The binder covers a mixed surface of hydrophobic and polar residues, contributed by loops, helices and strands, on an AraC family transcriptional regulator from Paenibacillus. The binder itself is a helical miniprotein of 68 residues. All structures here are predictions, and every effect on binding is computed from them rather than measured.

Target sequence: MSHDGRRGHDSEAEARGVIEFRSEQELQAHLPCKVYRLDQSIGNIWDHTHDYIQIWYVLKGEFKHTINHHSYHMVKGNLFIIPPFAVHRVEMVAGQEVEIIGCEFLPHFVLDPAERDGERGVDFSYLEQFLMDEKQSTPKVALTGDTDIQVGRLLQEMLEEYQHTRRYYELVLKADLLRLLAIIIREYTKPADKTSEEDDRVEKYRDVITSVTEYIHLHYAEELRLERLCREFSLSKTYFCYLFKRFTGKTFNDYLIDLRVRKAVDCLLESDMSITEICFGVGFNDLAYFSRIFKRHTGLSPSQYKKKAPGRLE

Starting binder: MKGKKYLDLTPEEKKELLEIKKQFVKDNIDKYSKEDLFYKFFDFLKEYGSRSLKSSRVFNKTYKELKK

A model of the two together, with the target as the first chain:
């Protein structure tokens, strides 16, 4: 993805039809996250865009939210997610009392370079695509039951934390936002209730995902980024991640790590290569990270594993 | 105050900016539809280097007060 202008100057819209809000003006440099409450006094907000992610959760009332020329009727319990640079507008309904909790943040606030720690249950590549996908995501999530209660409570807690700025509030906000995102992602993946038509439509991609795994097996030792795979197989990042996990049971990152570790085990058992040679030979770029991941997957450090299995030739 | 980010404004400067925003709406309310004035309002705020979502509330409240 090309890098956006964080140039805090001009409307990008043809003929000034779009108002641009910039994180440099809206968010603090040391805390690129903001939580707030709005009511109907905000009025209509005609066509605008911003360089940060915006989440709105409706506590009360209803209004119309339009993104990419598609209008959504927002009611209590609805959550709306706007990726960076999406053009949208808000239109209040006359006579309606409205209450909204909003959360705005820059991706790097929650997208830790924890590629180094790719053993988490939530793939950060998938989270990034969930937040940034301009073509696929349905921006409206209708929460119900216990999930709605959880999200509403969490956002209220985030608002209080943001307003009171107690010791470590930045850390607490980051943790709360990560939890919020995890809940939302679960909701997106919760509908395993597929129609027969959806199953048939997705099934035709099974051969494509098989080809993807074959490609990964040929190129695992190289720098193999998700963007390269999506380009090679002509899939959006979000749809690729959905299909890949659906057909393989793993995220791309987990699949690649698992494969590299298995290849490293093969090298340890079948060769006299040093730990360093094996690490880089199977595609890791950091020896300390490799050792940590290897131990997590096998139970032993690479050095311990090599001692336990001295050069077997079977 | 022109060219300063909103977050860097003193309380006095924020108060002054609020009055500047209200005055712009007052000066132009009879020239444009509400929607067109909204775009003009935010275009005007470019000169101050400070465009805030909260300015929508100032716009809407000021507009309603003057049109009563």
């Amino acid at each position: 993805m090309s890098h956006d202008g964080r140039r805090g100057h001009d409307s990008e819209a043809e003929a000034r039809g779009v108002i641009e809000f910039r994180s440099e003006q809206e968010l603090q440099a040391h805390l690129p996250c903001k939580v707030y409450r709005l009511d109907q006094s905000i009025g209509n907000i005609w066509d605008h865009t911003h360089d940060y992610i915006q989440i709105w959760y409706v506590l009360k009332g209803e209004f119309k939210h339009t993104i990419n020329h598609h209008s959504y009727h927002m009611v209590k319990g609805n959550l709306f997610i706007i990726p960076p640079f999406a053009v949208h507008r808000v239109e209040m309904v006359a006579g309606q009392e409205v209450e909204i909790i909003g959360c705005e943040f820059l991706p790097h606030f929650v997208l830790d370079p924890a590629e180094r720690d790719g053993e988490r249950g939530v793939d950060f590549s998938y989270l990034e695509q969930f937040l940034m996908d301009e073509k696929q995501s349905t921006p409206k999530v209708a929460l119900t039951g216990d999930t709605d209660i959880q999200v509403g409570r969490l956002l209220q807690e985030m608002l209080e934390e943001y307003q009171h700025t107690r010791r470590y509030y930045e850390l607490v906000l980051k943790a709360d936002l990560l939890r919020l995102l995890a809940i939302i992602i679960r909701e997106y993946t919760k509908p395993a209730d597929k129609t027969s038509e959806e199953d048939d439509r997705v099934e035709k991609y099974r051969d494509v995902i098989t080809s993807v795994t074959e490609y990964i097996h040929l190129h695992y030792a190289e720098e193999l980024r998700l963007e390269r795979l999506c380009r090679e197989f002509s899939l959006s990042k979000t749809y690729f991640c959905y299909l890949f996990k659906r057909f393989t049971g793993k995220t791309f990152n987990d699949y690649l790590i698992d494969l590299r570790v298995r290849k490293a085990v093969d090298c340890l058992l079948e060769s006299d290569m040093s730990i360093t040679e094996i690490c880089f030979g199977v595609g890791f770029n950091d020896l300390a990270y490799f050792s940590r991941i290897f131990k997590r997957h096998t139970g032993l450090s690479p050095s311990q594993y090599k001692k336990k299995a001295p050069g077997r030739l079977e | 105050m022109k060219g300063k980010k909103y977050l860097d404004l003193t309380p006095e400067e924020k108060k002054e900016l609020l009055e500047i925003k209200k005055q712009f709406v007052k000066d132009n309310i009879d020239k444009y539809s509400k929607e067109d004035l909204f775009y003009k309002f935010f275009d005007f705020l470019k000169e101050y280097g400070s465009r805030s979502l909260k300015s929508s509330r100032v716009f809407n409240k000021t507009y309603k007060e003057l049109k009563k």

In the starting model, binder helix 2 lies across target I19, F21, I45 and W46, with R16 and R89 nearby. Binder helix 3 runs along the target stretch from S41 to I45 and also reaches Y36. Each mutant is built on, and compared with, the incumbent, meaning the best design so far. All mutations are in the binder.

## Mutant 1: K5→R + F38→R

Binder K5, in a loop, grazes target E24, while F38 in helix 2 rests on target I19, I45 and W46. The pair is predicted to weaken binding greatly and is dropped. No reliable bound arrangement emerges. Placing a charge against hydrophobic side chains at position 38 is the likelier cause, although neither mutation is tested alone.

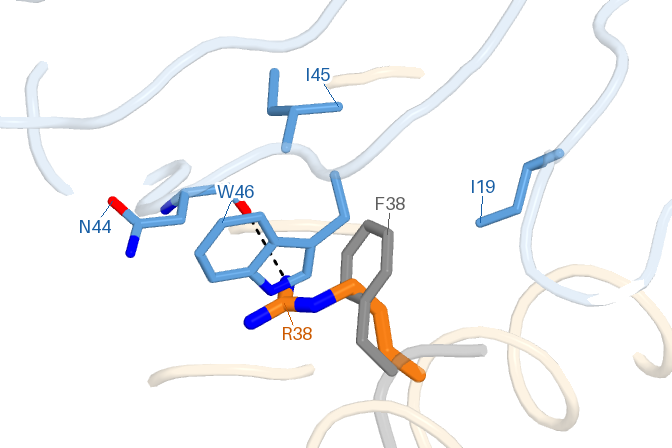
F38→R beside target I19, N44, I45 and W46, with the old side chain gray, the new one orange and target residues blue. Dashes in these pictures mark polar contacts in a single prediction; only those that persist from model to model count as bonds in the text.

## Mutant 2: R51→Q + S56→V

Loop residue R51 leans on target F21. S56, in helix 3, touches target I42 and hydrogen-bonds to the backbone of I42 and N44. This mutant scores above the starting design and becomes the incumbent. Q51 keeps the F21 contact, V56 sits against target I42 and I45, and binder N60 takes over the backbone bonds, giving up its own to target S41. Valine plausibly suits the two isoleucines, but the credit belongs to the pair.

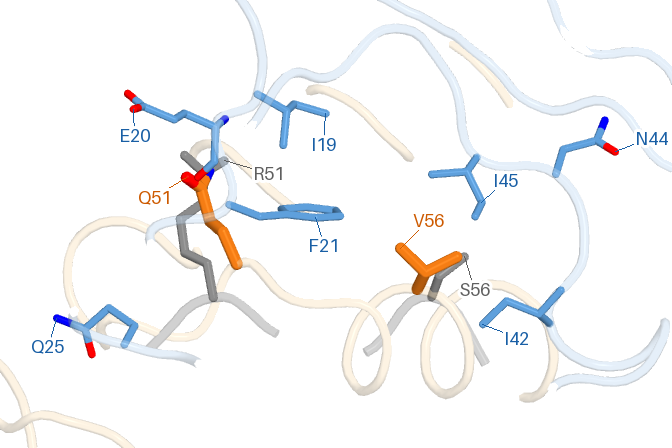
R51→Q + S56→V near target I19, F21, I42, N44 and I45.

## Mutant 3: D36→E + F42→M

In helix 2, D36 forms a salt bridge with target R16, and F42 contacts target I19 and F21. Predicted binding is essentially unchanged, so the incumbent stays. E36 has no lasting partner and M42 retains only I19, which binder Q51 now also touches. Either the lost contacts matter little or the two mutations offset each other.

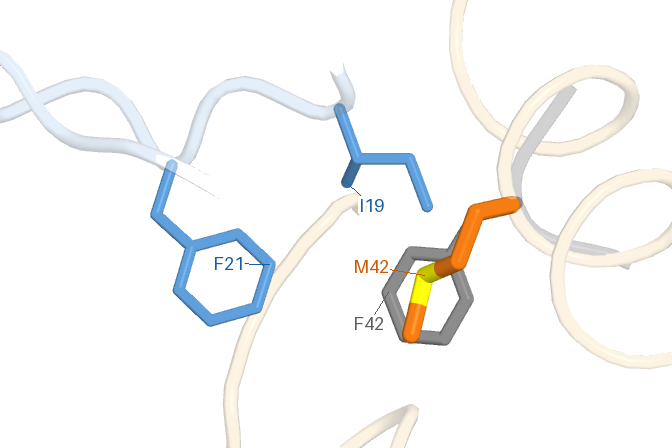
F42→M with target I19 and F21.

## Mutant 4: F38→W

Binder F38 lies against target I19, I45 and W46. Tryptophan here is predicted to strengthen binding and is carried forward. W38 touches I45 and W46, binder V56 reaches target F21, and binder N60 returns to the backbone of target S41. The gain belongs to this single mutation. The larger ring may cover the hydrophobic patch more fully, though the contacts alone do not show this.

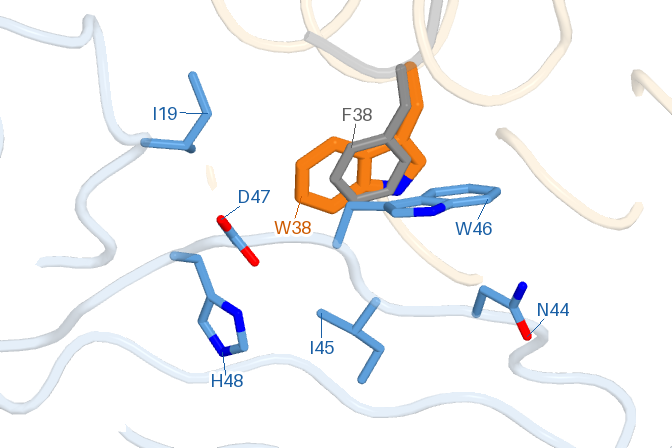
F38→W among target I19, I45, W46 and their neighbors.

## Mutant 5: K46→G

Binder K46, in helix 2, makes no persistent contact with the target. The computed effect is negligible, and the mutation is not kept. Glycine is equally uninvolved, consistent with a position outside the interface.

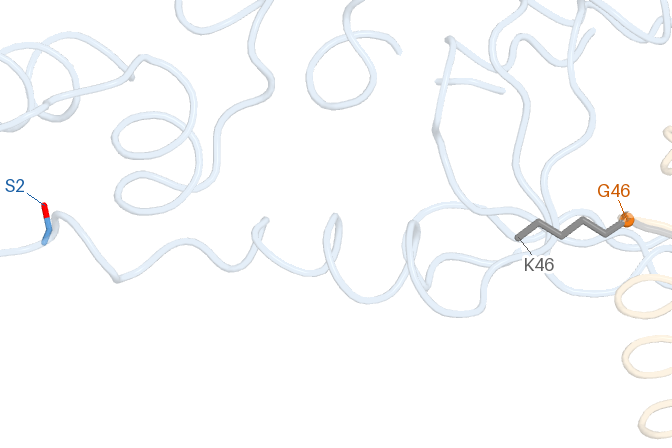
K46→G with target S2.

## Mutant 6: W38→F + D43→N

W38 contacts target I45 and W46, and D43, further along helix 2, only brushes target I19. The combination is computed to be unfavorable and is set aside. F38 touches I19, I45 and W46, while N43 has no regular partner. Since the opposite exchange at position 38 helped in mutant 4, losing the larger ring probably explains the decline.

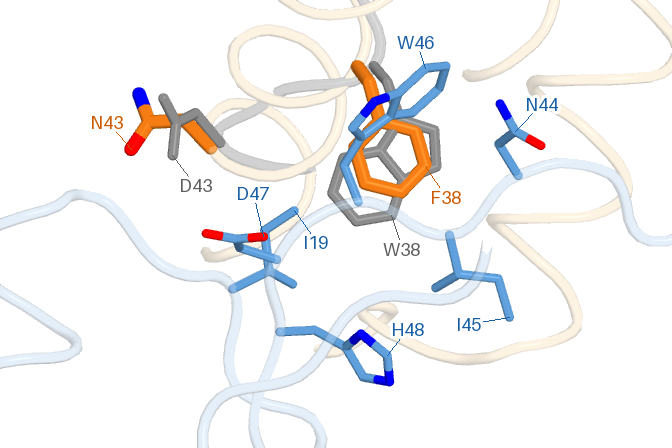
W38→F + D43→N near target I19, I45, W46 and D47.

## Mutant 7: E35→R + Q51→E

Binder E35, in helix 2, rests against and hydrogen-bonds to target W46 and forms a salt bridge with target R89. Q51 touches target I19 and F21. The mutant scores below the incumbent, which remains. R35 finds a salt bridge with target D47 but sits near the positive R16 and R89, and binder K34 loses target W46. E51 keeps its predecessor's contacts, so the charge reversal at position 35 is the stronger suspect.

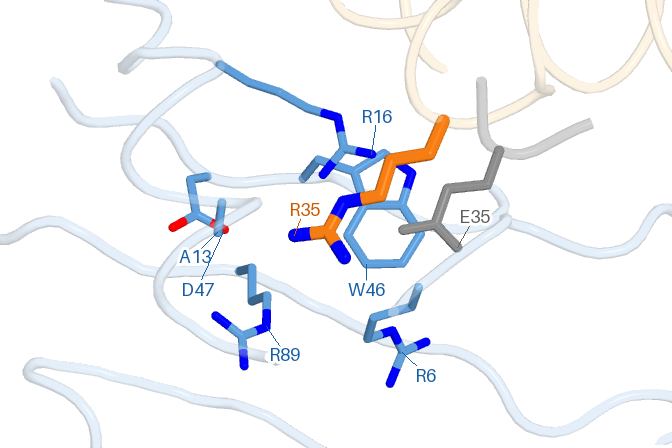
E35→R with target R16, W46, D47 and R89.

## Mutant 8: E35→P + Y39→F

E35 engages target W46 and R89, while Y39, a helical turn away, contacts target W46 and D47 and hydrogen-bonds to the D47 backbone. The predicted effect is strongly negative, and both mutations are discarded. The binder settles differently, with P35 against target R16 and F39 against target G17 and I19. Neither side chain can make the former polar bonds, and proline may also distort the helix. New bonds from binder S52 to target E26 evidently do not compensate.

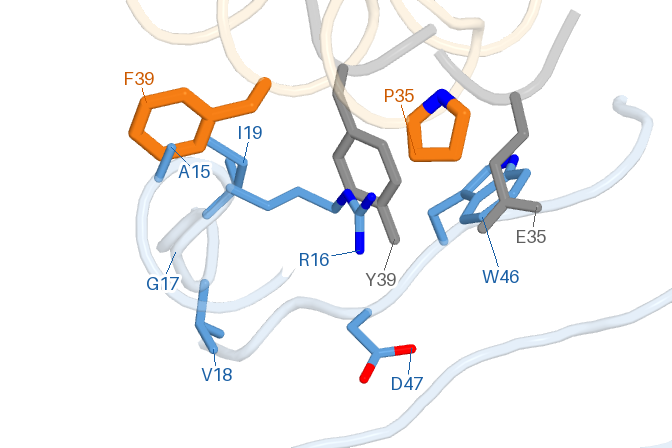
E35→P + Y39→F near target R16, G17, I19, W46 and D47.

## Mutant 9: F42→M + K61→L

F42 touches target I19 and F21, whereas K61 in helix 3 has no stable partner. Together the mutations are computed to be favorable, giving a new incumbent. M42 contacts I19 and L61 meets target S41. Binder L53 gains target F21 and I42, and binder R57 hydrogen-bonds to S41. F42→M brought no gain in mutant 3, which hints that L61 helps by seating helix 3, but that mutant had a different background and a different second mutation.

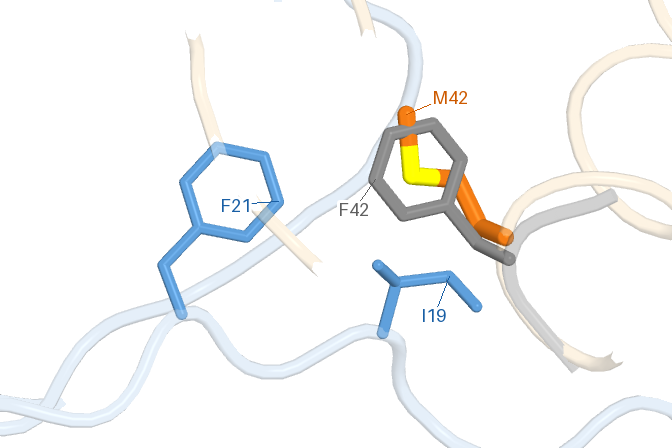
F42→M beside target I19 and F21.

## Mutant 10: M42→Y + L53→N

M42 rests on target I19, and L53 in helix 3 nestles among target F21, Y36 and I42. This mutant scores far below the incumbent and is not retained. Y42 touches I19 and F21, much as phenylalanine did. N53 keeps F21 but leaves Y36 and I42, hydrogen-bonding to target E26 instead, and binder L7 loses target Q28. Exchanging hydrophobic burial for polar bonds is a plausible cost, though Y42 may share the blame.

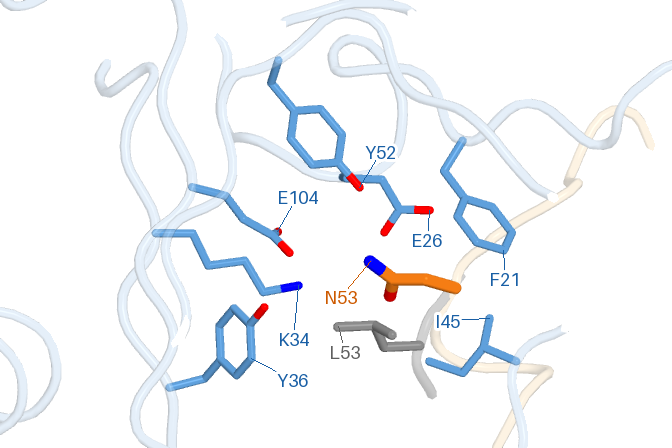
L53→N with target F21, E26, Y36 and I45.

## Mutant 11: Y39→W + M42→Y

Y39 contacts target R16, I19, W46 and D47 and bonds to the D47 backbone, while M42 touches I19. Binding is predicted to weaken sharply, leaving the incumbent in place. W39 lies along target R16 to I19, away from W46 and D47, and Y42 bonds to the backbone of target E20. Binder E35 loses its hydrogen bond and salt bridge, and binder W38 loses target I45. The bulkier pair seems to unsettle the grip of helix 2.

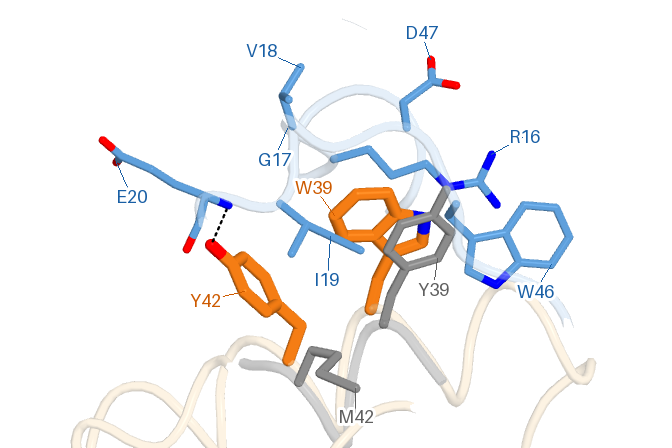
Y39→W + M42→Y near target R16, I19, E20, W46 and D47.

## Mutant 12: K5→Y

Binder K5 makes only glancing contact with target E24 and Q25. The mutant scores level with the incumbent and is not adopted. Y5 lies more fully against both residues, suggesting that extra contact at this polar edge is worth little.

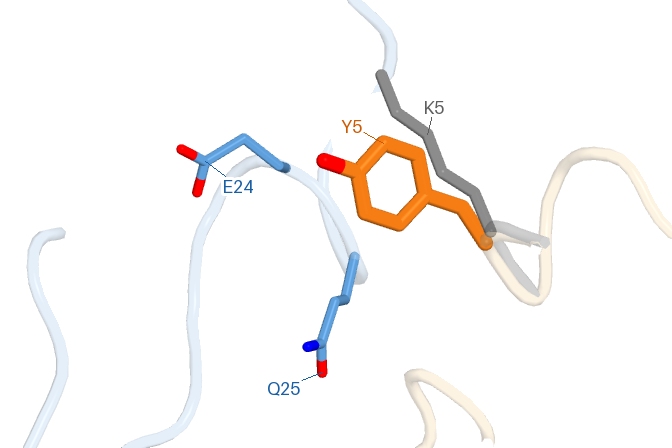
K5→Y with target E24 and Q25.

## Mutant 13: G49→Q + L53→S

Loop residue G49 skims target Q25, and L53 contacts target F21, Y36 and I42. The predicted effect is negative, so neither mutation is kept. Q49 still only skims Q25. S53 trades the hydrophobic contacts for hydrogen bonds to target E26, the binder moves, and its L7 and L61 lose target Q28 and S41, respectively. Serine is probably too small and polar to stand in for leucine.

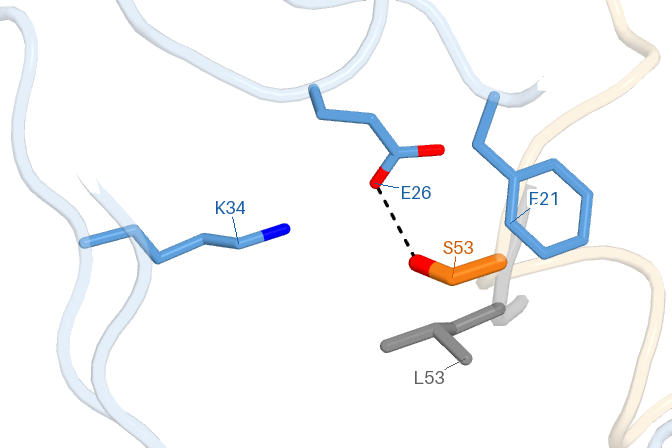
L53→S with target F21, E26 and K34, the old binder overlaid on the new pose.

## Mutant 14: K4→L

Binder K4, in the N-terminal loop, is in marginal contact with target Q25. Computed binding hardly changes, and the incumbent stands. L4 makes no sustained contact, and binder L7 loses target Q28. This end of the binder appears to contribute little.

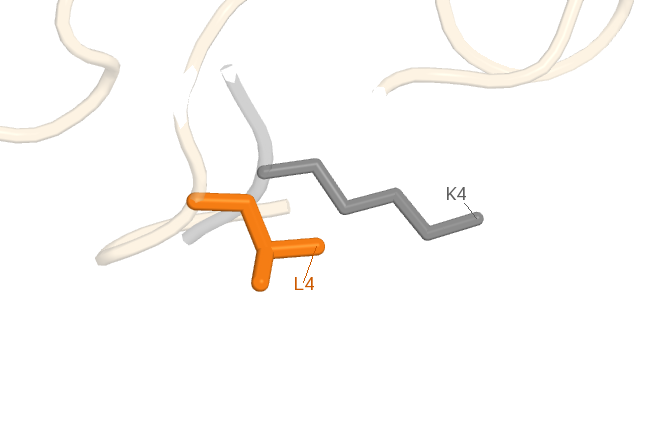
K4→L, with no target residue near enough to be drawn.

## Mutant 15: W38→F + L53→E

W38 covers target I19, I45 and W46, while L53 sits among target F21, Y36 and I42. The pair is computed to be highly unfavorable and is dropped. F38 keeps the same partners. E53 forms a salt bridge with target K34 and a hydrogen bond with target Y52, but leaves Y36 and I42 and approaches the negative E26 and E104. Lost burial and charge repulsion probably add to the cost of the smaller ring at position 38.

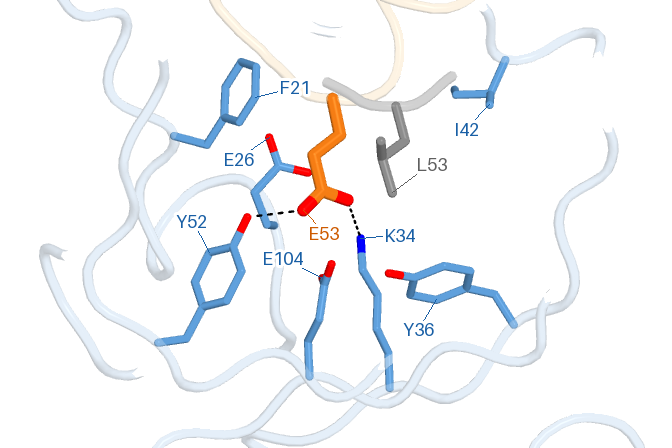
L53→E among target F21, E26, K34, Y36, Y52 and E104.

## Mutant 16: E35→D + L53→F

E35 bonds to target W46 and R89, and L53 touches target F21, Y36 and I42. The mutant falls far below the incumbent in score and is discarded. D35 still touches W46 but makes neither bond, presumably because it is too short, and binder K34 loses W46. F53 keeps the leucine's partners and adds target L38, I45 and W56. That broader contact does not rescue the design, and whether phenylalanine itself helps or crowds the site is unresolved.

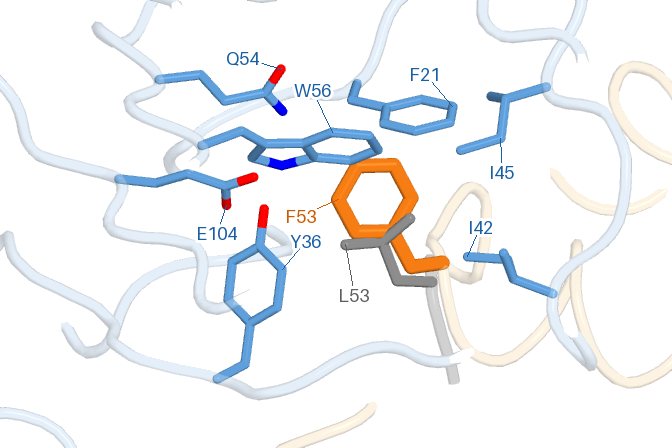
L53→F with target F21, Y36, I42, I45 and W56.

## The final design

The best design overall is mutant 9, carrying F38→W + F42→M + R51→Q + S56→V + K61→L. It scores far above the start, and its interface is predicted with confidence.

Final binder: MKGKKYLDLTPEEKKELLEIKKQFVKDNIDKYSKEDLWYKFMDFLKEYGSQSLKSVRVFNLTYKELKK

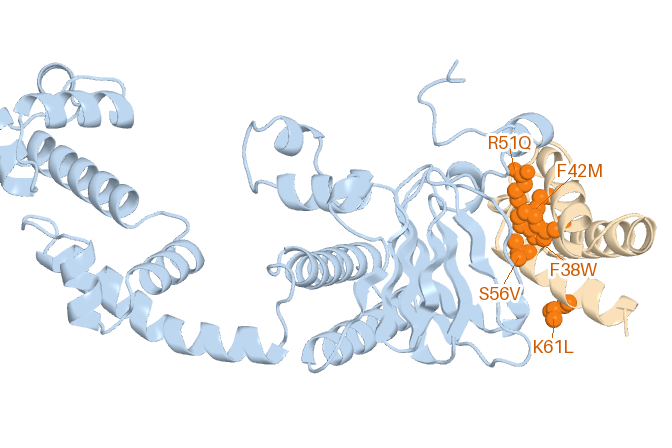
The whole final complex, with the target pale blue, the binder pale orange and side chains that differ from the start as orange spheres.

## What the target asks of a binder

On binder helix 2, the predictions favor a large aromatic at position 38, tryptophan over phenylalanine, against target I19, I45 and W46. Beside it they favor glutamate at 35, with the charge and reach to engage target W46 and R89, and tyrosine at 39, which bonds to the backbone of target D47. Methionine or phenylalanine at 42 covers target I19.

On helix 3, they favor leucine at 53 among target F21, Y36 and I42, valine at 56 against target I42 and I45, and leucine at 61 by target S41. Binder R57 and N60, never varied, supply hydrogen bonds to S41. Only the preference at 38 is isolated by a single mutation, and the rest are inferred from pairs.

The predictions argue against charge at 38, polar or acidic residues at 53, shortening or reversing the charge at 35 or placing proline there, replacing Y39, and possibly tyrosine at 42. New polar bonds do not appear to repay lost hydrophobic burial, and the changes tried at peripheral binder positions 4, 5 and 46 offer no computed gain.